Designing a minibinder against a HipA N-terminal domain protein

A proline in a target loop meets three side chains of the starting binder, with an isoleucine, an arginine and a glutamate close by. The target is a HipA N-terminal subdomain 1 domain-containing protein from Acidobacteriota, and the binder has 69 residues in three helices. Every structure and effect on binding here is a computational judgment from a predicted interface, and none is measured.

Target: MKSMMKRATEWLGMKRELKAAPDAQAEFSLVLGTLLVGVLKVIDGRWRFEYSDEFKHETDLRPLVEFPDLEKIYENEELWQFFTSRIPSTLQPDVVSVLKTEKIDDDDVVALLKRFGTRTITNPFELKYQKAAA

Starting binder: GKNSLSKEELEKLLEDGKDNMEIFRQLAKRDPELAKKYKKRWEDDLRKYLREHGKSDDFIDRFISEINQ

The two are predicted to dock like this:
């Protein structure tokens, strides 16, 4: 029931309601080739996105539609559509098989984003998981 | 049973593809070889995606051609 409705709504632009665990800590770099565009973090379960200084000074590229203000630090309890759209339905047979084999929980947003979110067919930006510095 | 895309989904992919061509043109001002590499990689990923959703090679070629107009 839930799975069929979720699959049907993912391509209609509906919000993915994926929350990180309350103690989640992670960092991802959004890149276009060698250009760092911005950094996505989750800190104690809250998502934060901000553009890099390199991207702010790049005059040839427009800001992302969801993040039109280059100077703003975006924060939210739920992950933005730009990023959730990179995660396939966890009910697709191919995806279910990967989750089982690799022992990834289907509600672990950080693990899902790390495993599936690097590339998408809707834009050329890559989202690369960054291991935290010691 | 997930091998079909709605008309609305295809139109969005087409629009996104055209937006991506502009991104690649702008990237090429900085690094033309990297822009070519990333454009090819994105195109290959899109072809794979369309195949996985039941589109014929002929449809895919025409779809990519329209993006590249």
């Amino acid at each position: 029931m839930k799975s069929m409705m979720k699959r049907a709504t993912e391509w209609l632009g509906m919000k993915r309601e994926l929350k990180a665990a309350p103690d989640a800590q992670a960092e991802f770099s959004l890149v276009l080739g060698t250009l760092l565009v911005g950094v996505l973090k989750v800190i104690d379960g809250r998502w934060r996105f901000e553009y890099s200084d390199e991207f702010k000074h790049e005059t040839d590229l427009r800001p992302l539609v969801e993040f039109p203000d280059l100077e703003k630090i975006y924060e939210n309890e739920e992950l933005w559509q730009f990023f959730t759209s990179r995660i396939p339905s966890t009910l697709q047979p191919d995806v279910v098989s990967v989750l089982k084999t690799e022992k990834i929980d289907d509600d672990d947003v950080v693990a899902l984003l790390k495993r599936f979110g690097t590339r998408t067919i809707t834009n050329p930006f890559e989202l690369k998981y960054q291991k935290a510095a010691a | 049973g997930k091998n079909s895309l709605s008309k609305e989904e295809l139109e969005k992919l087409l629009e996104d593809g055209k937006d991506n061509m502009e991104i690649f043109r702008q990237l090429a001002k900085r690094d033309p070889e990297l822009a070519k590499k990333y454009k090819k990689r994105w195109e290959d990923d899109l072809r794979k995606y369309l195949r996985e959703h039941g589109k014929s090679d002929d449809f895919i070629d025409r779809f990519i051609s329209e993006i590249n107009q």

Each round makes swaps in the baseline, the best design so far, and they carry forward only where stated. Residues belong to the binder unless labelled as the target's.

Round 1 tries Lys2Tyr, at a loop position with no lasting target contact. The swap makes predicted binding much weaker. The binder can no longer be placed reliably, which the contacts do not explain.

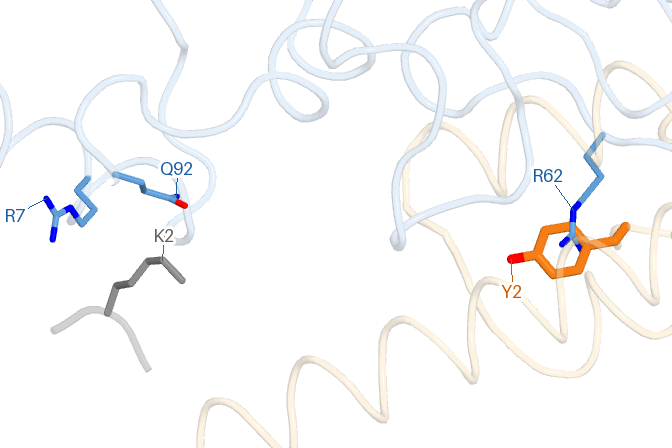
Lys2Tyr overlaid on the earlier pose, with target Arg7, Arg62 and Gln92 (old side chain gray, new orange, target blue). In every panel, a dashed line is a polar contact in that particular model; only those that persist from model to model count as bonds in the text.

Round 2 pairs Glu9Arg, off the interface, with Ile23Ala, where isoleucine nestles against target Leu32, Pro124 and Phe125. Predicted binding afterward is, tentatively, much reduced. No dependable pose emerges, plausibly because alanine cannot cover that hydrophobic patch, though either swap could contribute.

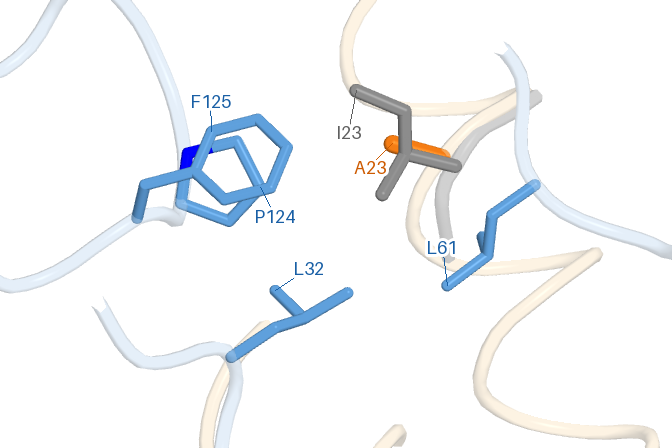
Ile23Ala with target Leu32, Pro124 and Phe125.

Round 3 tries Leu46Gln in helix 2, where leucine grazes target Ile121. Should it be adopted, the target is expected to be held more weakly. Glutamine hydrogen-bonds to that isoleucine's backbone, while Arg30 loses target Leu35. The bond may not repay the loss of a hydrophobic side chain.

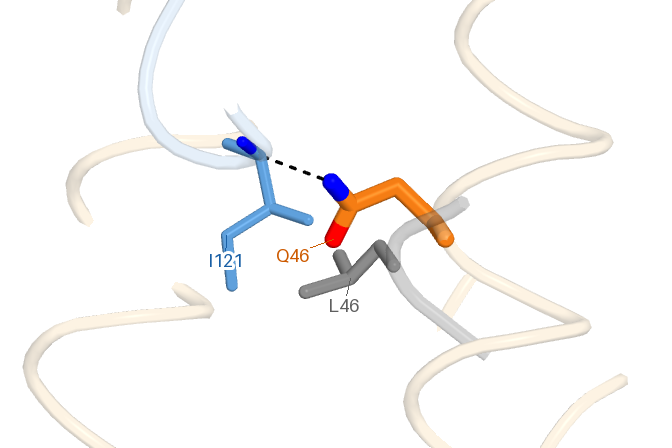
Leu46Gln with target Ile121.

Round 4 combines Asn20Val and Arg41Gln. Asn20 hydrogen-bonds to the target's Thr122 backbone and touches its Asn123 and Pro124; Arg41 forms a salt bridge with target Glu126, beside target Arg119. The swaps make modelled binding much weaker. Placement becomes uncertain, perhaps because both polar links are removed.

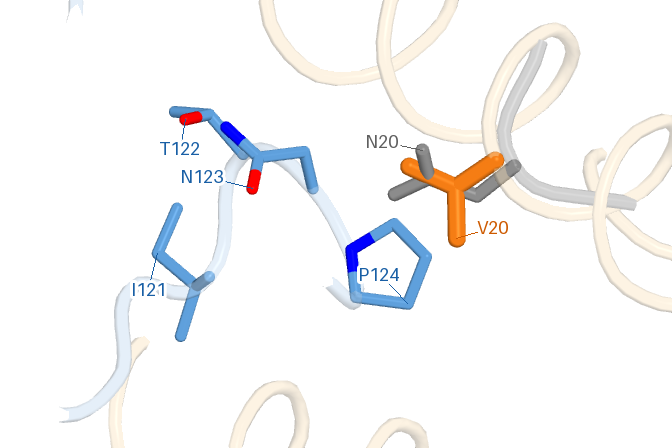
Asn20Val overlaid on the earlier pose, with target Thr122, Asn123 and Pro124.

Round 5 joins Lys2Gln, off the interface, to Arg41Trp, replacing the partner of target Glu126. Computed binding is tentatively reduced. The pose is unresolved, but tryptophan's inability to form the salt bridge is a possible cause.

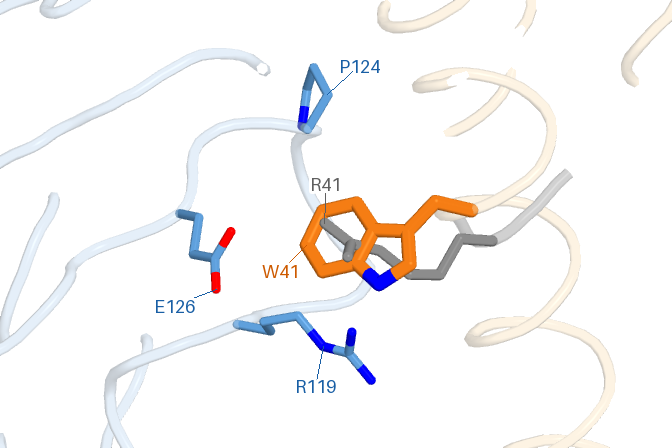
Arg41Trp with target Arg119, Pro124 and Glu126.

Round 6 brings Leu34Val, where helix 2 rests on target Gly33, and Asn68His, off the interface in helix 3. With these adopted, the target is predicted to be held more tightly, and both enter the baseline. Valine keeps the glycine contact, histidine makes no steady one, and the pose shifts. A shorter side chain may seat the helix better, though neither swap is tested alone.

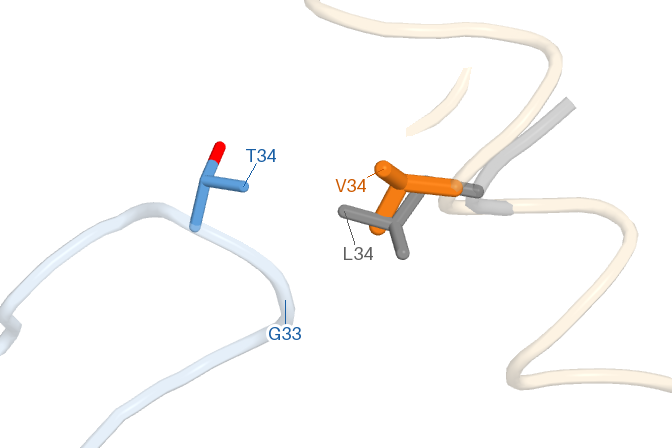
Leu34Val with target Gly33 and Thr34.

Round 7 tries Arg30Lys and Trp42Met. Arg30 bridges target Glu54 and Glu58, while Trp42 lies against target Ile121 and hydrogen-bonds to its backbone. The pair makes predicted binding weaker. Lysine keeps only target Glu58, and methionine finds no steady partner. Losing the indole ring, which offers both packing and a hydrogen-bond donor, probably matters.

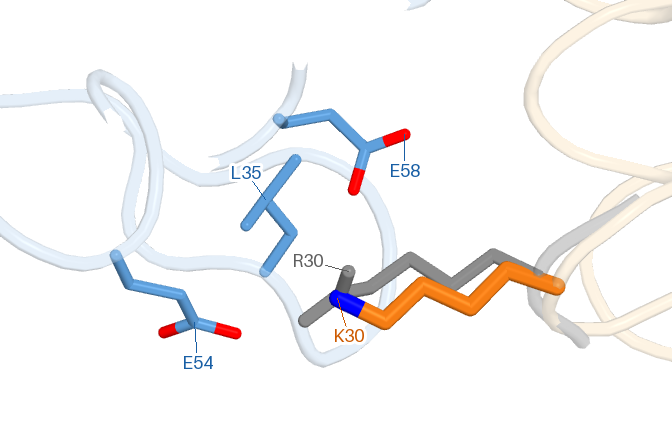
Arg30Lys with target Glu54 and Glu58.

Round 8 couples Ser4Gln, in a loop off the interface, with Leu46Ile, at the fringe of target Ile121. Binding afterward is tentatively predicted to fall. Ile46 makes fuller contact with that residue, so the contacts do not explain the loss.

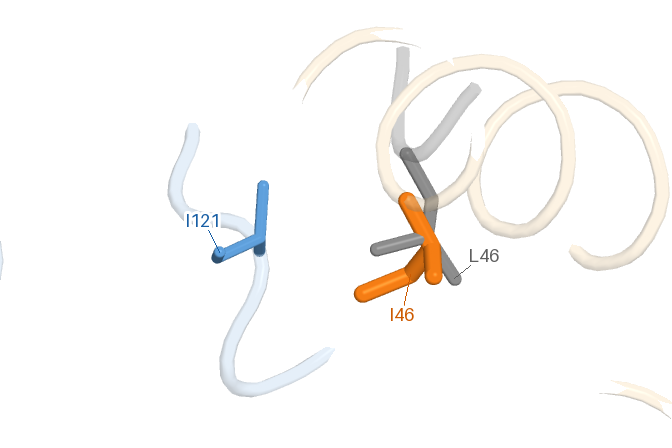
Leu46Ile with target Ile121.

Round 9 reverses two charges with Glu9Arg and Asp31Lys, whose original residues brush target Trp11 and Thr34, respectively. Should both be adopted, a weaker hold is expected. Lys31 hydrogen-bonds to target Thr34, but Ile23 loses target Leu32 and Arg30 its bridge to target Glu54, which may outweigh the gain.

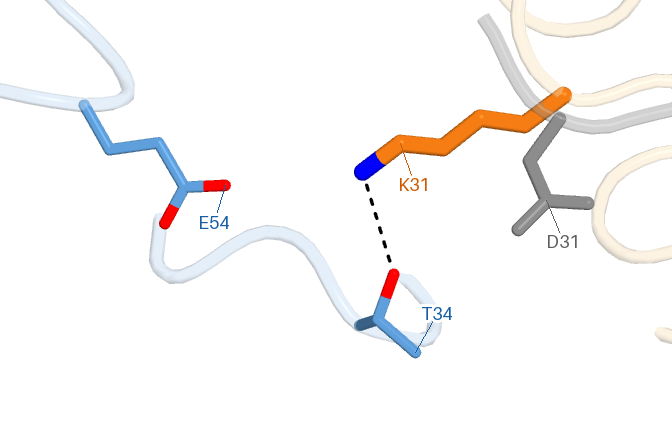
Asp31Lys with target Thr34 and Glu54.

Round 10 tries Arg30Met and Asp45Phe, replacing the partners of target Glu54 and Glu58 and of target Arg119. The swaps make computed binding much weaker. No reliable placement is found, probably because uncharged side chains cannot maintain those salt bridges.

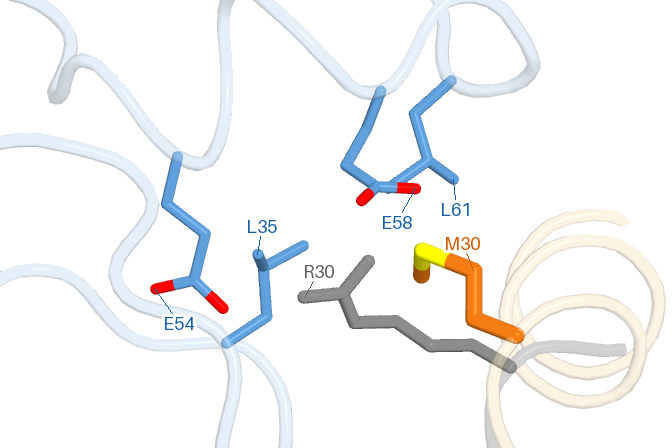
Arg30Met with target Glu54 and Glu58.

Round 11 combines Gln26Asn, where glutamine touches target Leu61, with Arg30Lys at the target's glutamate pair. Predicted binding is, tentatively, about unchanged, and the baseline stays. Lysine again bridges only target Glu58, but Asn26 bonds to the target's Asp60 backbone and Glu22 pairs with target Arg62, perhaps compensating.

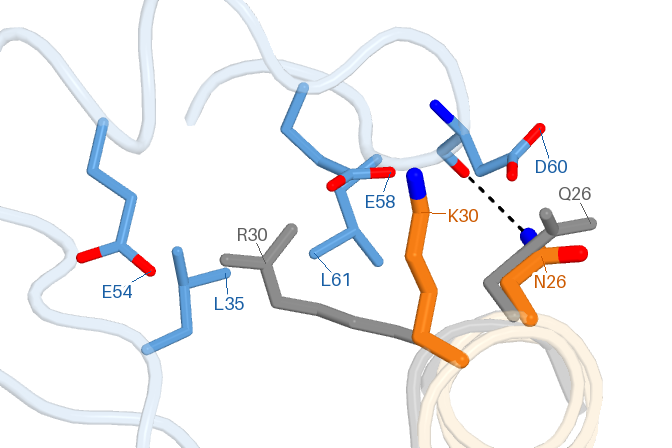
Arg30Lys and Gln26Asn with target Glu54, Glu58, Asp60 and Leu61.

Round 12 makes Asn20Gln, at the bond to target Thr122, and Leu46Asn, beside target Ile121. If they are adopted, the modelled hold is much weaker. The binder has no trustworthy pose. Glutamine may be too long for the backbone bond, and position 46 may again suffer from becoming polar.

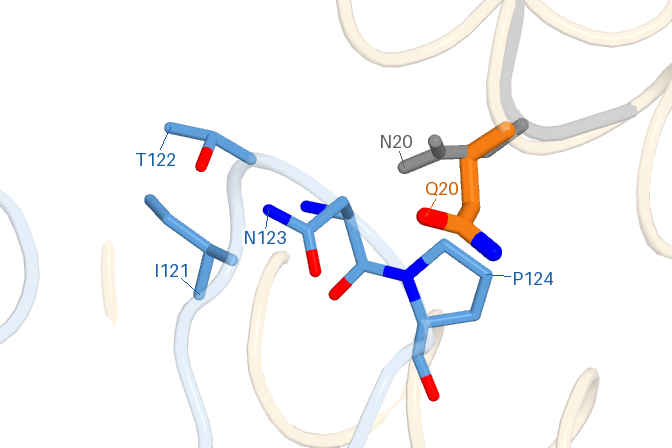
Asn20Gln overlaid on the earlier pose, with target Thr122, Asn123 and Pro124.

Round 13 tries Asp31Thr, which skims target Thr34, and Val34Phe, over target Gly33. Together they make predicted binding much weaker. Thr31 remains marginal, Phe34 rests on target Thr34, and Asp45 loses its bridge to target Arg119. The bulky ring may displace helix 2.

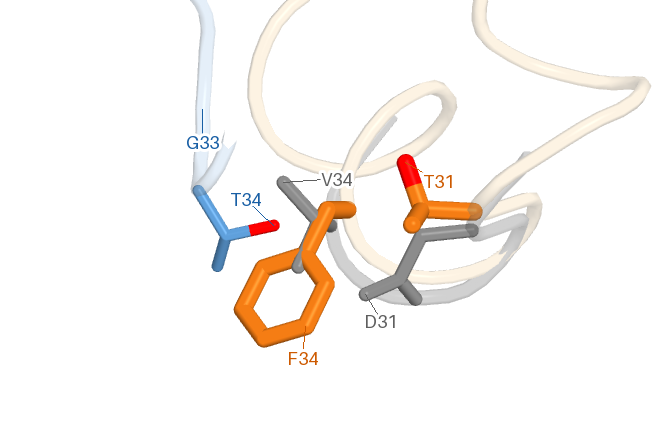
Val34Phe and Asp31Thr with target Gly33 and Thr34.

Round 14 tests Tyr38Glu, where tyrosine touches target Gly33 and hydrogen-bonds to target Glu126. Computed binding is tentatively improved, and the swap joins the baseline. Glutamate keeps only the glycine contact, so no new interaction explains the gain. It may leave target Glu126 freer for Arg41.

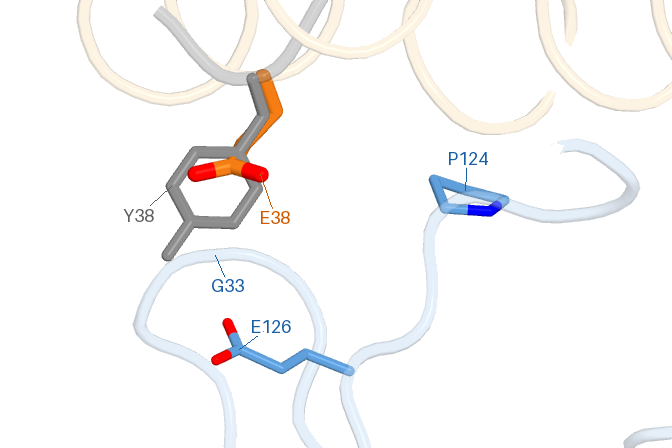
Tyr38Glu with target Gly33, Pro124 and Glu126.

Round 15 pairs Asp16Ser, against target Thr122, with Glu38Lys, against target Gly33. Should these be adopted, the target is predicted to be held far more weakly. Serine keeps its contact, lysine bridges to target Glu126, and Val34 leaves target Gly33. Lysine might compete with Arg41, though the serine could also be responsible.

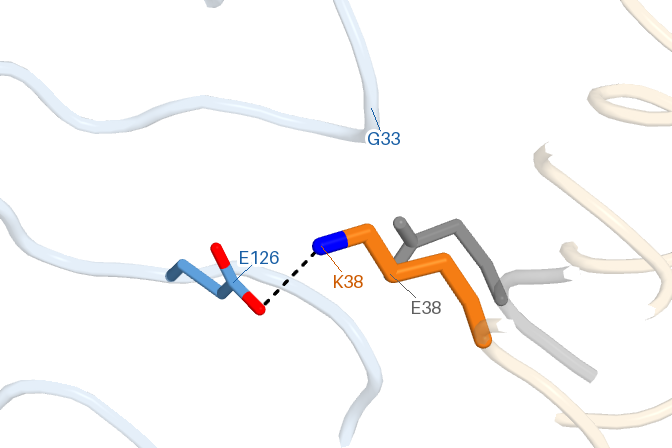
Glu38Lys with target Gly33 and Glu126.

Round 16 tries Lys29Met and Leu46Lys, at glancing contacts with target Asp60 and Ile121. They make modelled binding much weaker. Methionine settles against the aspartate and lysine bonds to the isoleucine's backbone, while Trp42 loses both its bond and its packing there. Lysine seems to displace a more useful partner.

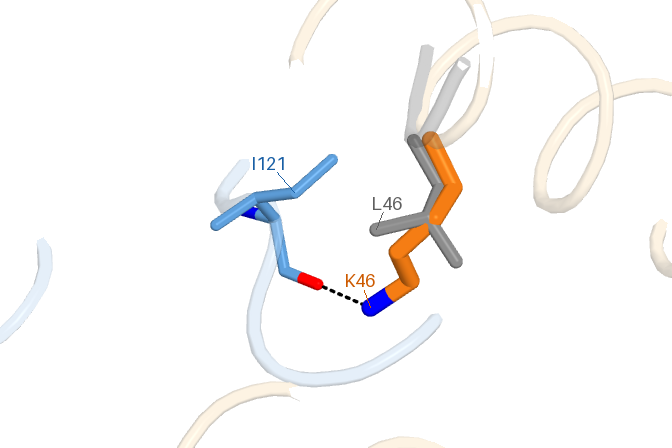
Leu46Lys with target Ile121.

Round 17 combines Leu13Ile, on target Ile121, with Glu38Val, on target Gly33. Binding is tentatively predicted to improve, and both pass into the baseline. Ile13 keeps its contact, and Val38 only brushes target Leu32, Gly33 and Pro124. Arg41 gains a hydrogen bond to the target's Pro124 backbone and lies against its Glu126, possibly because the small, neutral valine leaves room.

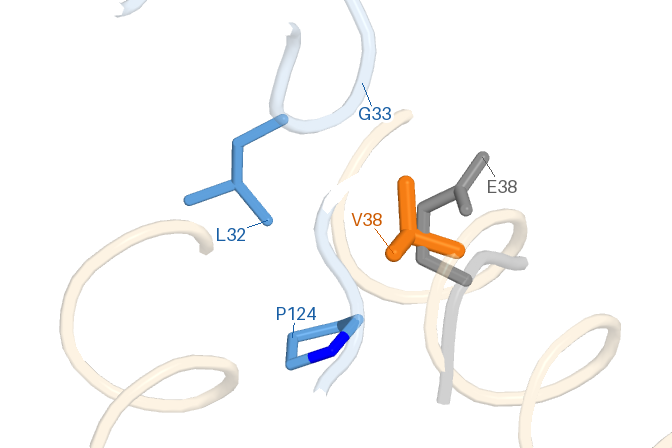
Glu38Val with target Leu32, Gly33 and Pro124.

Round 18 makes Leu46Ile and Tyr49Gly, where leucine grazes target Ile121 and tyrosine leans on it. With both adopted, a far weaker hold is expected. Ile46 makes closer contact, glycine makes none that lasts, and Val34 loses target Gly33. Glycine removes the ring and may also loosen the helix.

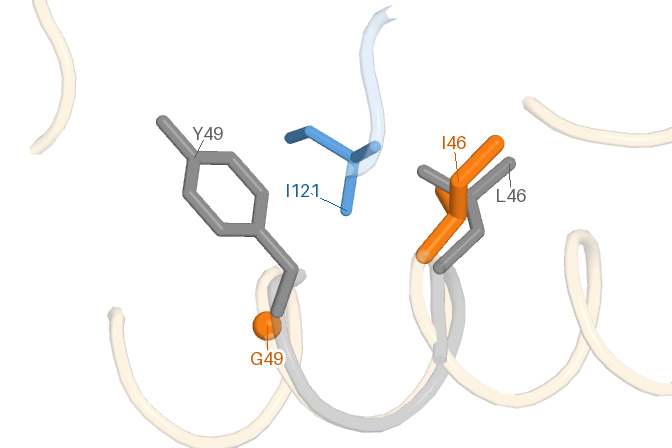
Leu46Ile and Tyr49Gly with target Ile121.

Round 19 tests Asn20Arg, where asparagine bonds to the target's Thr122 backbone and touches its Pro124. The swap makes predicted binding much weaker. The complex has no reliable arrangement, suggesting that a long, charged side chain cannot reproduce the short amide's fit.

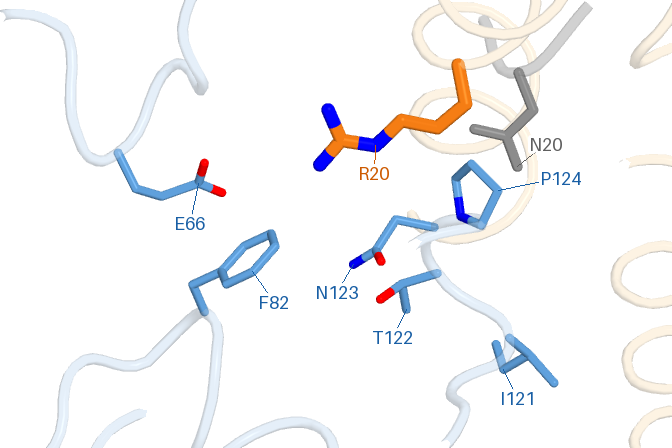
Asn20Arg with target Ile121, Thr122, Asn123 and Pro124.

The best design is the baseline from round 17, carrying Leu13Ile, Leu34Val, Tyr38Val and Asn68His. It is predicted to bind far better than the start, with a confidently modelled interface.

Final binder: GKNSLSKEELEKILEDGKDNMEIFRQLAKRDPEVAKKVKKRWEDDLRKYLREHGKSDDFIDRFISEIHQ

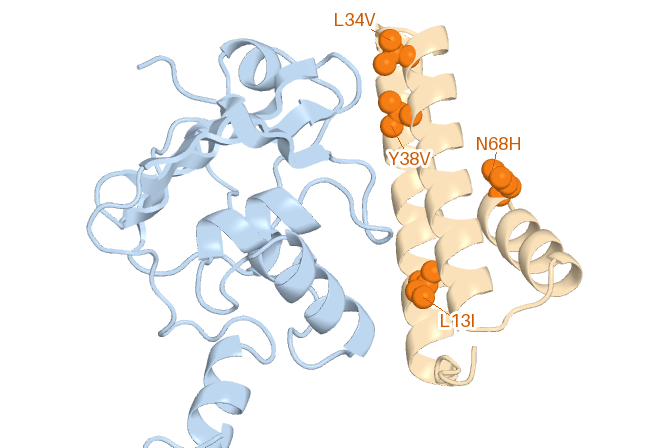
The final complex, with the target pale blue, the binder pale orange and side chains changed from the start as orange spheres.

The predictions favor a binder fitted closely to the target stretch from Arg119 to Glu126. Asn20 and Trp42 supply hydrogen bonds to its backbone, Ile13, Trp42 and Tyr49 surround target Ile121, and Ile23 and Phe24 give target Pro124 hydrophobic cover. Complementary charges complete the site: Arg41 for target Glu126, Asp45 for target Arg119, and Lys29 and Arg30 for target Asp60, Glu54 and Glu58.

They also favor compact side chains at 34 and 38, near target Gly33, and leucine at 46, although much of that evidence comes from paired swaps. They argue against replacing Asn20, shrinking Ile23 or Tyr49, stripping the salt bridges, or adding a polar contact that displaces an established one.